A tyrosine on a loop of serine/threonine-protein kinase B, from Legionella, offered a binder an aromatic ring to lean on, with an aspartate right next door. More tyrosines and a mix of charged residues lay around it, and a 69-residue minibinder was modelled against this patch. Every structure and outcome described here was computed rather than measured, so experiments could tell a different story.

The target sequence, which may be one domain of the protein: MKIILLTSLIIISPLTLAKSYYEPHHIQVFKEKGVCDGCDLSGFDLTTNKNGPIVLKNSNLIRSNFYSPGNRQYSDFSNVMGLRFSMYDGEFSYSNFTNADLRNANLRYNNFTSADFTGANLTGADFYRVNLYHAKISSEQLKSVENICGAILPDGTEKDC

The starting binder: MTPDQYFVYWKVVRIVQRLLAQKAAKGKGVDVRALTEEVLEDTAEEFEVELTEEEFEEIVEAVLEELKK

Modelled complex:
Amino acid sequence: MKIILLTSLIIISPLTLAKSYYEPHHIQVFKEKGVCDGCDLSGFDLTTNKNGPIVLKNSNLIRSNFYSPGNRQYSDFSNVMGLRFSMYDGEFSYSNFTNADLRNANLRYNNFTSADFTGANLTGADFYRVNLYHAKISSEQLKSVENICGAILPDGTEKDC
Amino acid sequence: MTPDQYFVYWKVVRIVQRLLAQKAAKGKGVDVRALTEEVLEDTAEEFEVELTEEEFEEIVEAVLEELKK
């Protein structure tokens, strides 16, 4: 399948290879330390075999993905540029998404219990079956998402499909 | 199962287990098979894993059996 080749980290598209050559230490530092403040990680698969809090604040995550996020409670995604960022079935309780640009992000099945979305742009994001119990997220932000079917809302009620 | 199908299978097990725990905490009943089928469709699509009807049903049954443990 095409995605397996692209996620093998030996993916040799001209754009992917150029980014690795020009900024190889950003992705390497993140995968080794779980911390990369103000980094350019756009288009990369951020999946690691580690668990625990990560710090990606101020980073460019445009069209990057976290195919298998694992347990990332208390992580910092504040101020990220996350247009079309993708995460699937991750544990992000108590994580910071303040002022993140998450337009059109695919965020299905994630646990965002008690996460902070204050100031985030969620326009067009896919929040299918996410858990937002006790999350800091406004009703206006919730109305802006593309899909919130099956979600647990901040007050604990489930949004009907 | 292929390796891609095995990855999808375990993703579905974990997602359904979590959703069932959420429903149980609220005292709500749930059609476990229907939920499993819904999650499997979404997960297979997300990771671009093609399933025949027979493979789909085999994975659904495997998930349901795992959930009984």

That tyrosine was the target's Y88. The binder's first helix ran past the target's D89 and Y109 toward E158, while its second met Y67, Y88, R108, Y109 and R129. All changes were made in the binder, whose residues discussed here are numbered 47 or lower; higher numbers belong to the target. Each variant was built on the best design so far, the baseline, and compared with it.

T43S changed a second-helix threonine that packed against the target's Y88 and hydrogen-bonded to it. The variant performed about the same in silico and was not kept. Serine lost the packing but preserved the hydrogen bonding, and K11 picked up a bond to the Y88 backbone. Threonine's methyl group appeared dispensable.

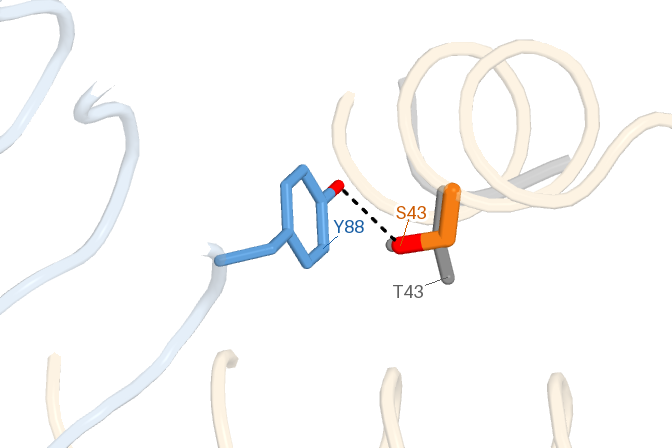
T43S beside the target's Y88, with the old side chain in gray, the new one in orange and target residues in blue. Each close-up shows one of several predicted models, with close polar atoms joined by dashes; the text counts only contacts that most of the models share.

Next door, D42E lengthened an aspartate that formed a salt bridge with the target's R108 and both packed on and hydrogen-bonded to Y109. This variant was expected to be a far weaker binder. It yielded no reliable pose, so its contacts could not be read. With the charge unchanged, the extra reach may have been the problem.

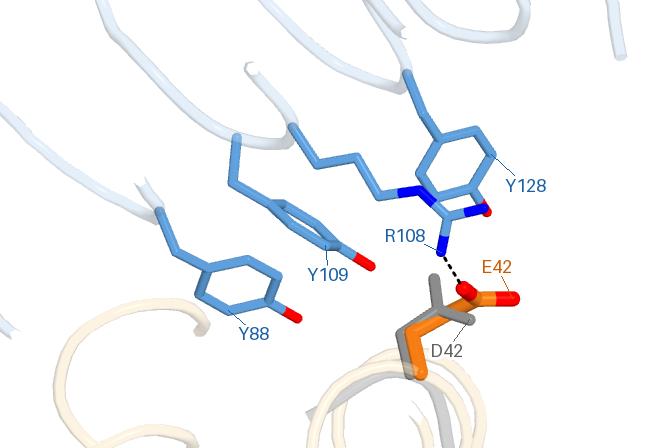
D42E with the target's Y88, R108, Y109 and Y128.

R18Q/Q22M altered the first helix, where R18 paired with the target's D89 and bonded to the Y109 backbone, and Q22 only grazed N131 and I152. The pair was predicted to leave the complex about as stable as before, and the baseline stood. Q18 merely brushed E91 and N111, but M22 packed on N131 and the binder's R14 gained a salt bridge to D89. Gains may have offset losses.

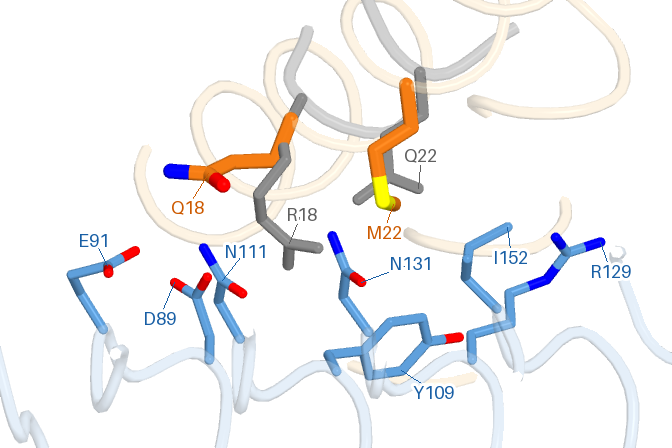
R18Q/Q22M with the target's D89, E91, Y109, N131 and I152.

Q17R/R18K combined a change at Q17, which had no steady target contact, with another replacement of the arginine that held D89 and the Y109 backbone. It outperformed the baseline in silico, and both changes were carried forward. K18 kept the old contacts and added a salt bridge to E91, while R14 and K11 gained contacts with D89. R17 made no lasting contact. Better pairing with the target's acids was the likely benefit, though this variant could not divide the credit.

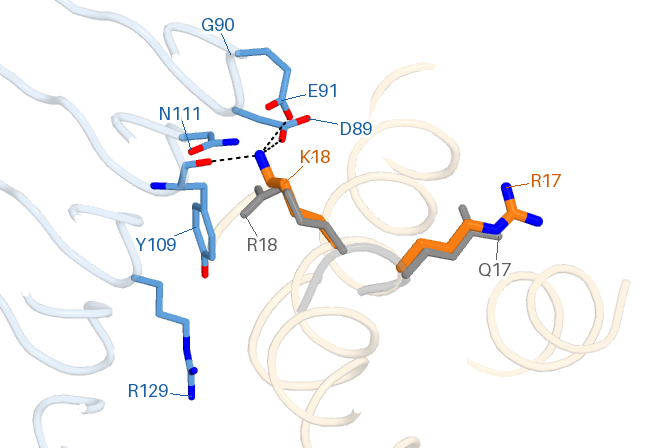
Q17R/R18K with the target's D89, E91 and Y109.

Q22E put a negative charge on the glutamine that skimmed the target's N131 and I152. It was predicted to destabilize the complex severely. E22 actually hydrogen-bonded to N131 and packed on I152, while R14 lost its packing on E91. Those contacts hardly explained so large a drop; perhaps an acid was unwelcome facing a surface that already carried E91, E158 and D160.

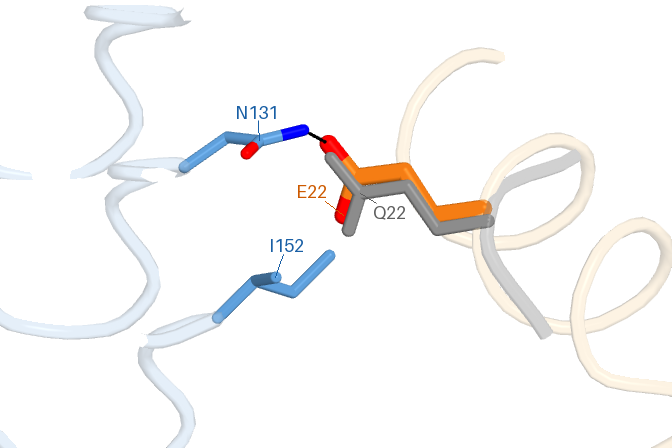
Q22E with the target's N131 and I152.

T43V swapped the hydroxyl for a methyl group on the threonine that packed on and bonded to Y88. The variant underperformed in silico. Valine still packed on the target's ring but made no hydrogen bonds to it, and although D42 gained one, I15 lost its packing there. Set beside the tolerated serine, this suggested that the hydroxyl was the valuable part of T43.

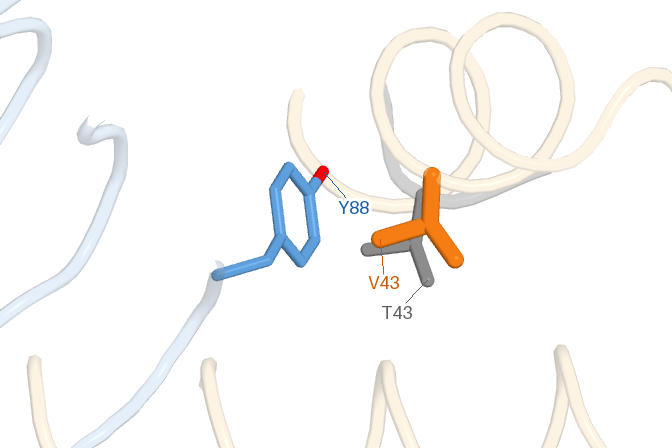
T43V against the target's Y88.

F47G removed the second-helix ring that rested on the target's Y67 and Y88. A weaker binder was expected. Glycine made no steady contact, and K11 and R14 lost packing on the target's acids, although E46 found Y67 and S86. The missing aromatic surface probably mattered, as may glycine's tendency to loosen a helix.

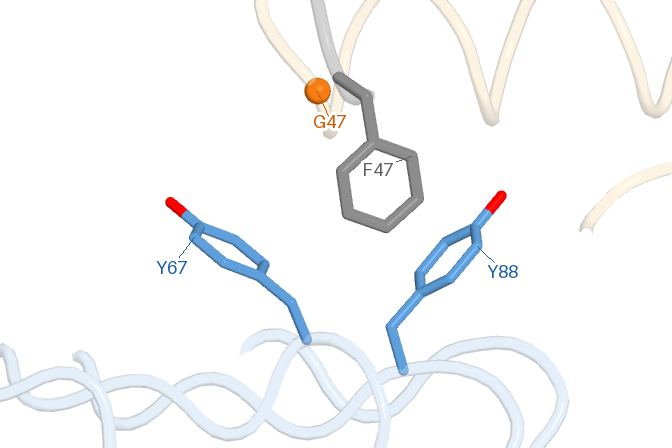
F47G with the target's Y67 and Y88.

F7R replaced a phenylalanine early in the first helix that lay just within reach of the target's Y67 and S68. The change was predicted to stabilize the complex and joined the baseline. R7 had no steady target contact; elsewhere, E46 gained a hydrogen bond to S86 and R14 lost packing on E91. The contacts offered no clear explanation, though a charged side chain may have suited this peripheral spot better than an underused ring.

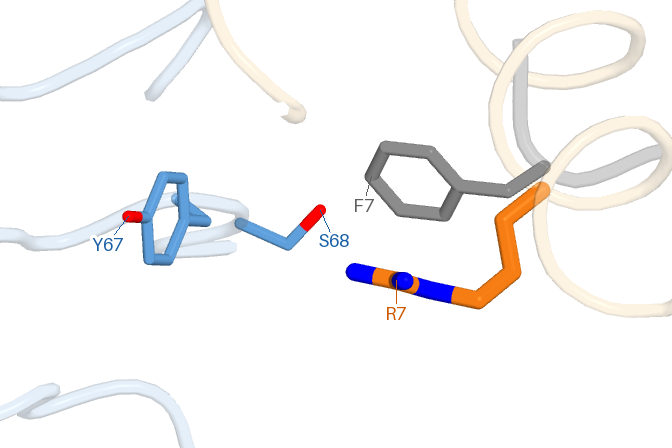
F7R near the target's Y67 and S68.

K18R restored the original arginine in place of the lysine that bridged the target's D89 and E91 and bonded to the Y109 backbone. It underperformed the baseline in silico. Arginine kept D89 and Y109 but missed E91, and R14 lost its own salt bridge to that glutamate. With R17 still present, this isolated a benefit of lysine, probably its ability to engage both acids.

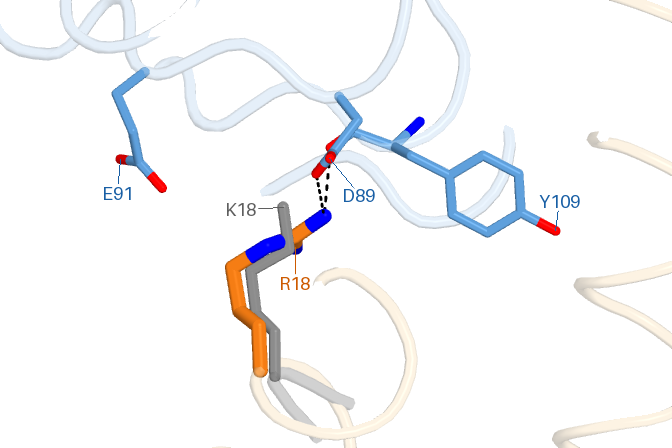
K18R with the target's D89, E91 and Y109.

E46P changed a second-helix glutamate that hydrogen-bonded to the target's S86 and N106 and packed on Y88. The prediction was a strongly destabilized complex. Proline packed on Y67 and Y88 but made neither bond, and K11 and L19 lost their contacts with S68 and Y109, respectively. Lacking a backbone NH, proline may also have distorted the helix.

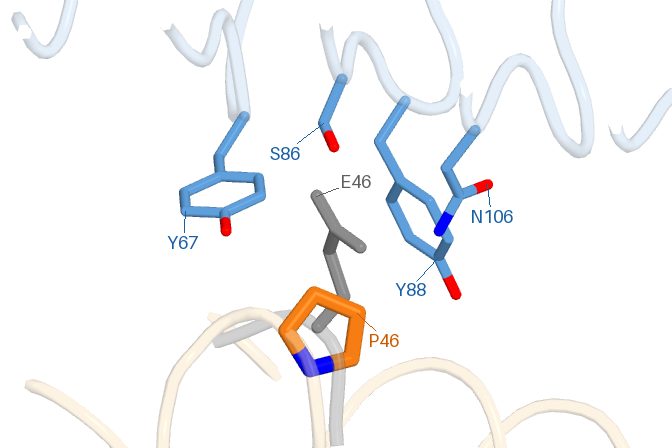
E46P with the target's Y67, S86, Y88 and N106.

K18R/Q22E changed both the lysine spanning D89 and E91 and the glutamine at the fringe of N131 and I152. The combination was expected to be a much weaker binder. R18 again missed E91, E22 had no steady contact, and K11 lost its bond to S68. Each change had been unfavorable alone, and neither appeared to rescue the other.

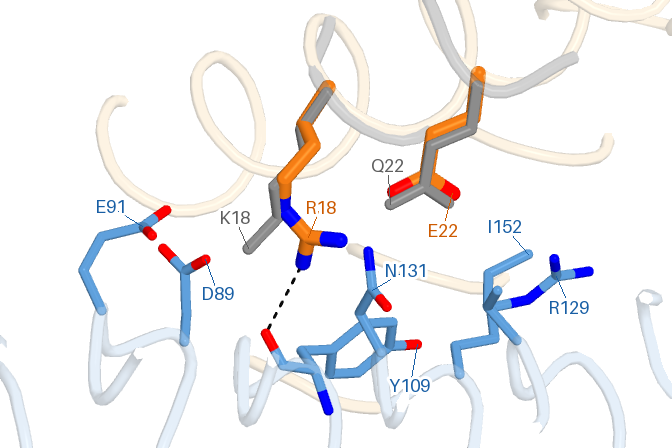
K18R/Q22E with the target's D89, E91, Y109, N131 and I152.

V39M enlarged a second-helix valine that sat against the target's Y109. In silico, it underperformed by a wide margin. Methionine still packed on Y109, but L19 no longer did, and the K11 bond to S68 and the K28 salt bridge to E158 disappeared. The longer side chain may have crowded the tyrosine and shifted the whole binder.

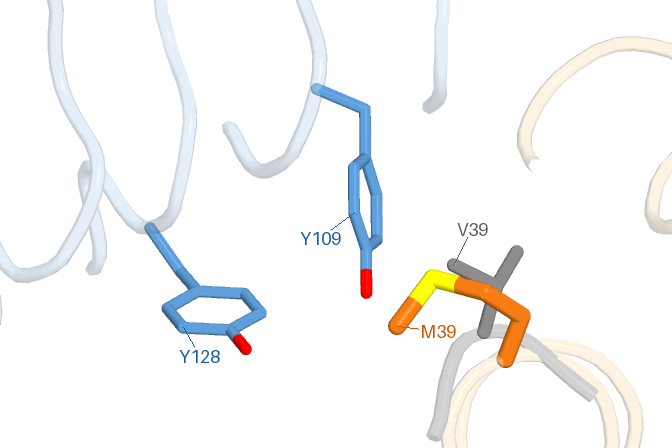
V39M with the target's Y109 and Y128.

K18R/E46S replaced the lysine that held D89 and E91 along with the glutamate that reached S86, N106 and Y88. Together they were predicted to destabilize the complex greatly. S46 kept only the Y88 packing, R18 and R14 lacked salt bridges to E91, and L19 came off Y109. The drop exceeded that of K18R alone, suggesting that serine was too short to do glutamate's job.

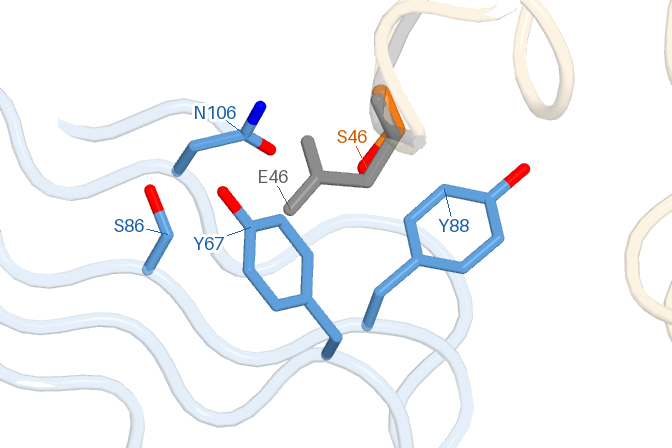
The E46S change with the target's Y67, S86, Y88 and N106.

K26L changed a lysine at the far end of the first helix that hydrogen-bonded to the backbone of the target's G156. This variant was expected to be a stronger binder and became the baseline. Leucine gave up the bond and packed against E158 on the target's strand. A compact, helix-friendly side chain may have gained more there than a flexible lysine did from a bond that water could also supply.

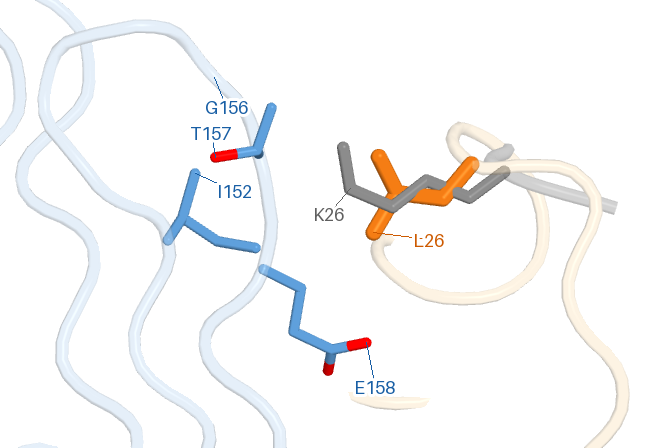
K26L with the target's I152, G156, T157 and E158.

I15M replaced the first-helix isoleucine nestled among the target's Y88, D89 and Y109. It was predicted to destabilize the complex. Methionine touched the same residues, yet R14 lost its bond to the D89 backbone and its salt bridge to E91, and F47 lost its packing on Y88. Isoleucine's branched shape probably seated its neighbors better.

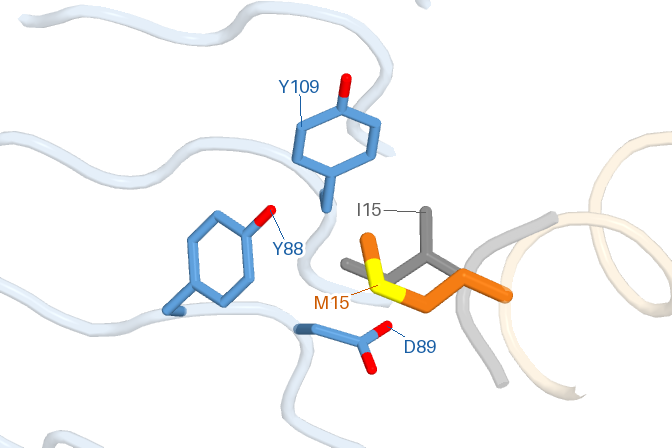
I15M among the target's Y88, D89 and Y109.

K18R was then tested with L26 in place, again replacing the lysine that contacted D89, E91 and the Y109 backbone. The variant underperformed in silico. Arginine held D89 and Y109 without reaching E91, and nothing else shifted, which strengthened the case for that salt bridge.

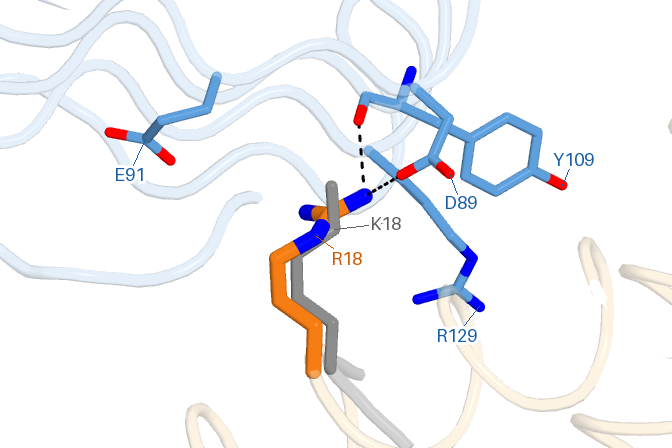
K18R with the target's D89, E91, Y109 and R129.

D42I put a hydrophobic side chain where aspartate engaged the target's R108 and Y109. A far weaker binder was expected. Isoleucine packed on Y88, R108 and Y128, and E46 gained packing on Y67, but the salt bridge and the Y109 contacts were gone. Since glutamate had also fared badly, the position seemed to need both aspartate's charge and its short length.

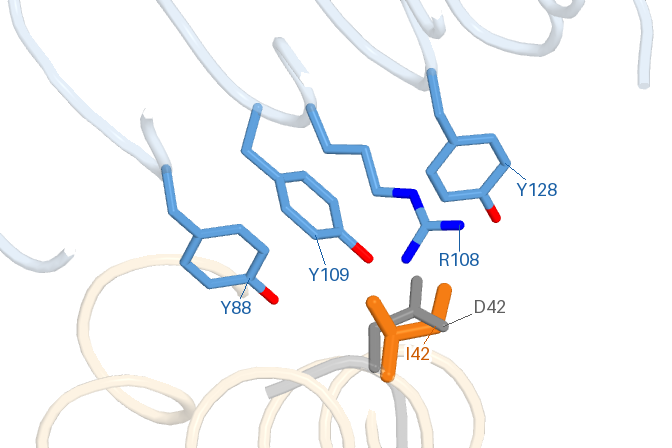
D42I with the target's Y88, R108, Y109 and Y128.

I15G/Q22V stripped the side chain that packed on Y88, D89 and Y109 and replaced the glutamine lightly touching N131 and I152. The pair underperformed badly in silico, and no trustworthy pose emerged. Emptying the central packing position was a plausible cause, but neither change was tested alone.

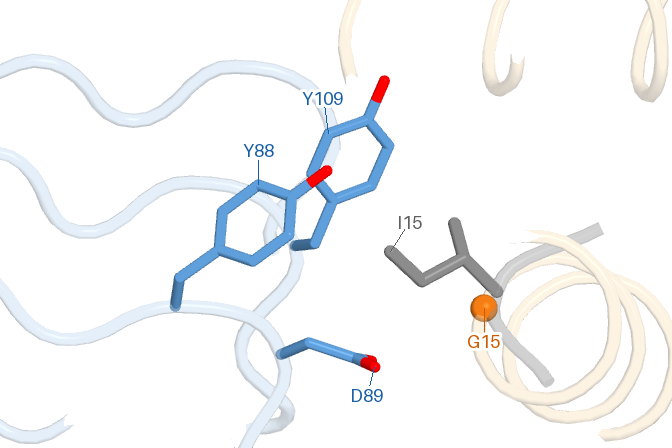
The I15G change with the target's Y88, D89 and Y109.

The best design overall was F7R/Q17R/R18K/K26L. It was expected to be a far stronger binder than the starting design, and its interface was modelled with confidence.

Its sequence: MTPDQYRVYWKVVRIVRKLLAQKAALGKGVDVRALTEEVLEDTAEEFEVELTEEEFEEIVEAVLEELKK

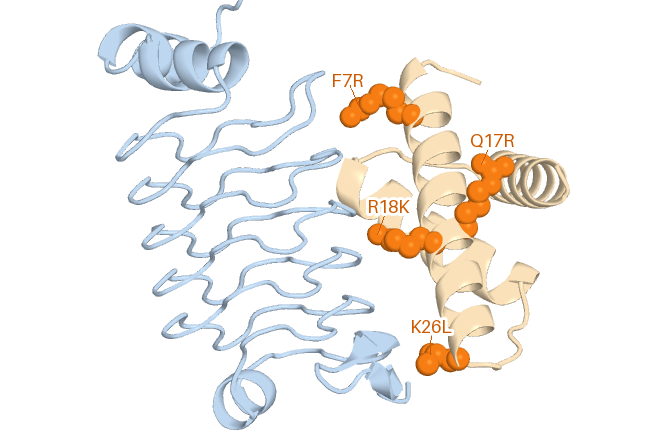
The final complex, with the target in pale blue, the binder in pale orange and the side chains that differ from the start as orange spheres.

Against this target, the predictions favored closely fitted hydrophobic side chains around Y88 and Y109: isoleucine at binder position 15, valine at 39 and phenylalanine at 47, with L19 alongside. They also favored precise polar partners, namely aspartate at 42 for R108 and Y109, a hydroxyl at 43 for Y88, and glutamate at 46 for S86 and N106. The target's D89 and E91 were best met by lysine at 18, supported by K11 and R14. At the edges, leucine at 26 and arginine at 7 were preferred, while R17's contribution remained unknown. The models argued against an acid at 22, methionine at 15 or 39, a longer or nonpolar residue at 42, and glycine or proline in place of the helices' contact residues.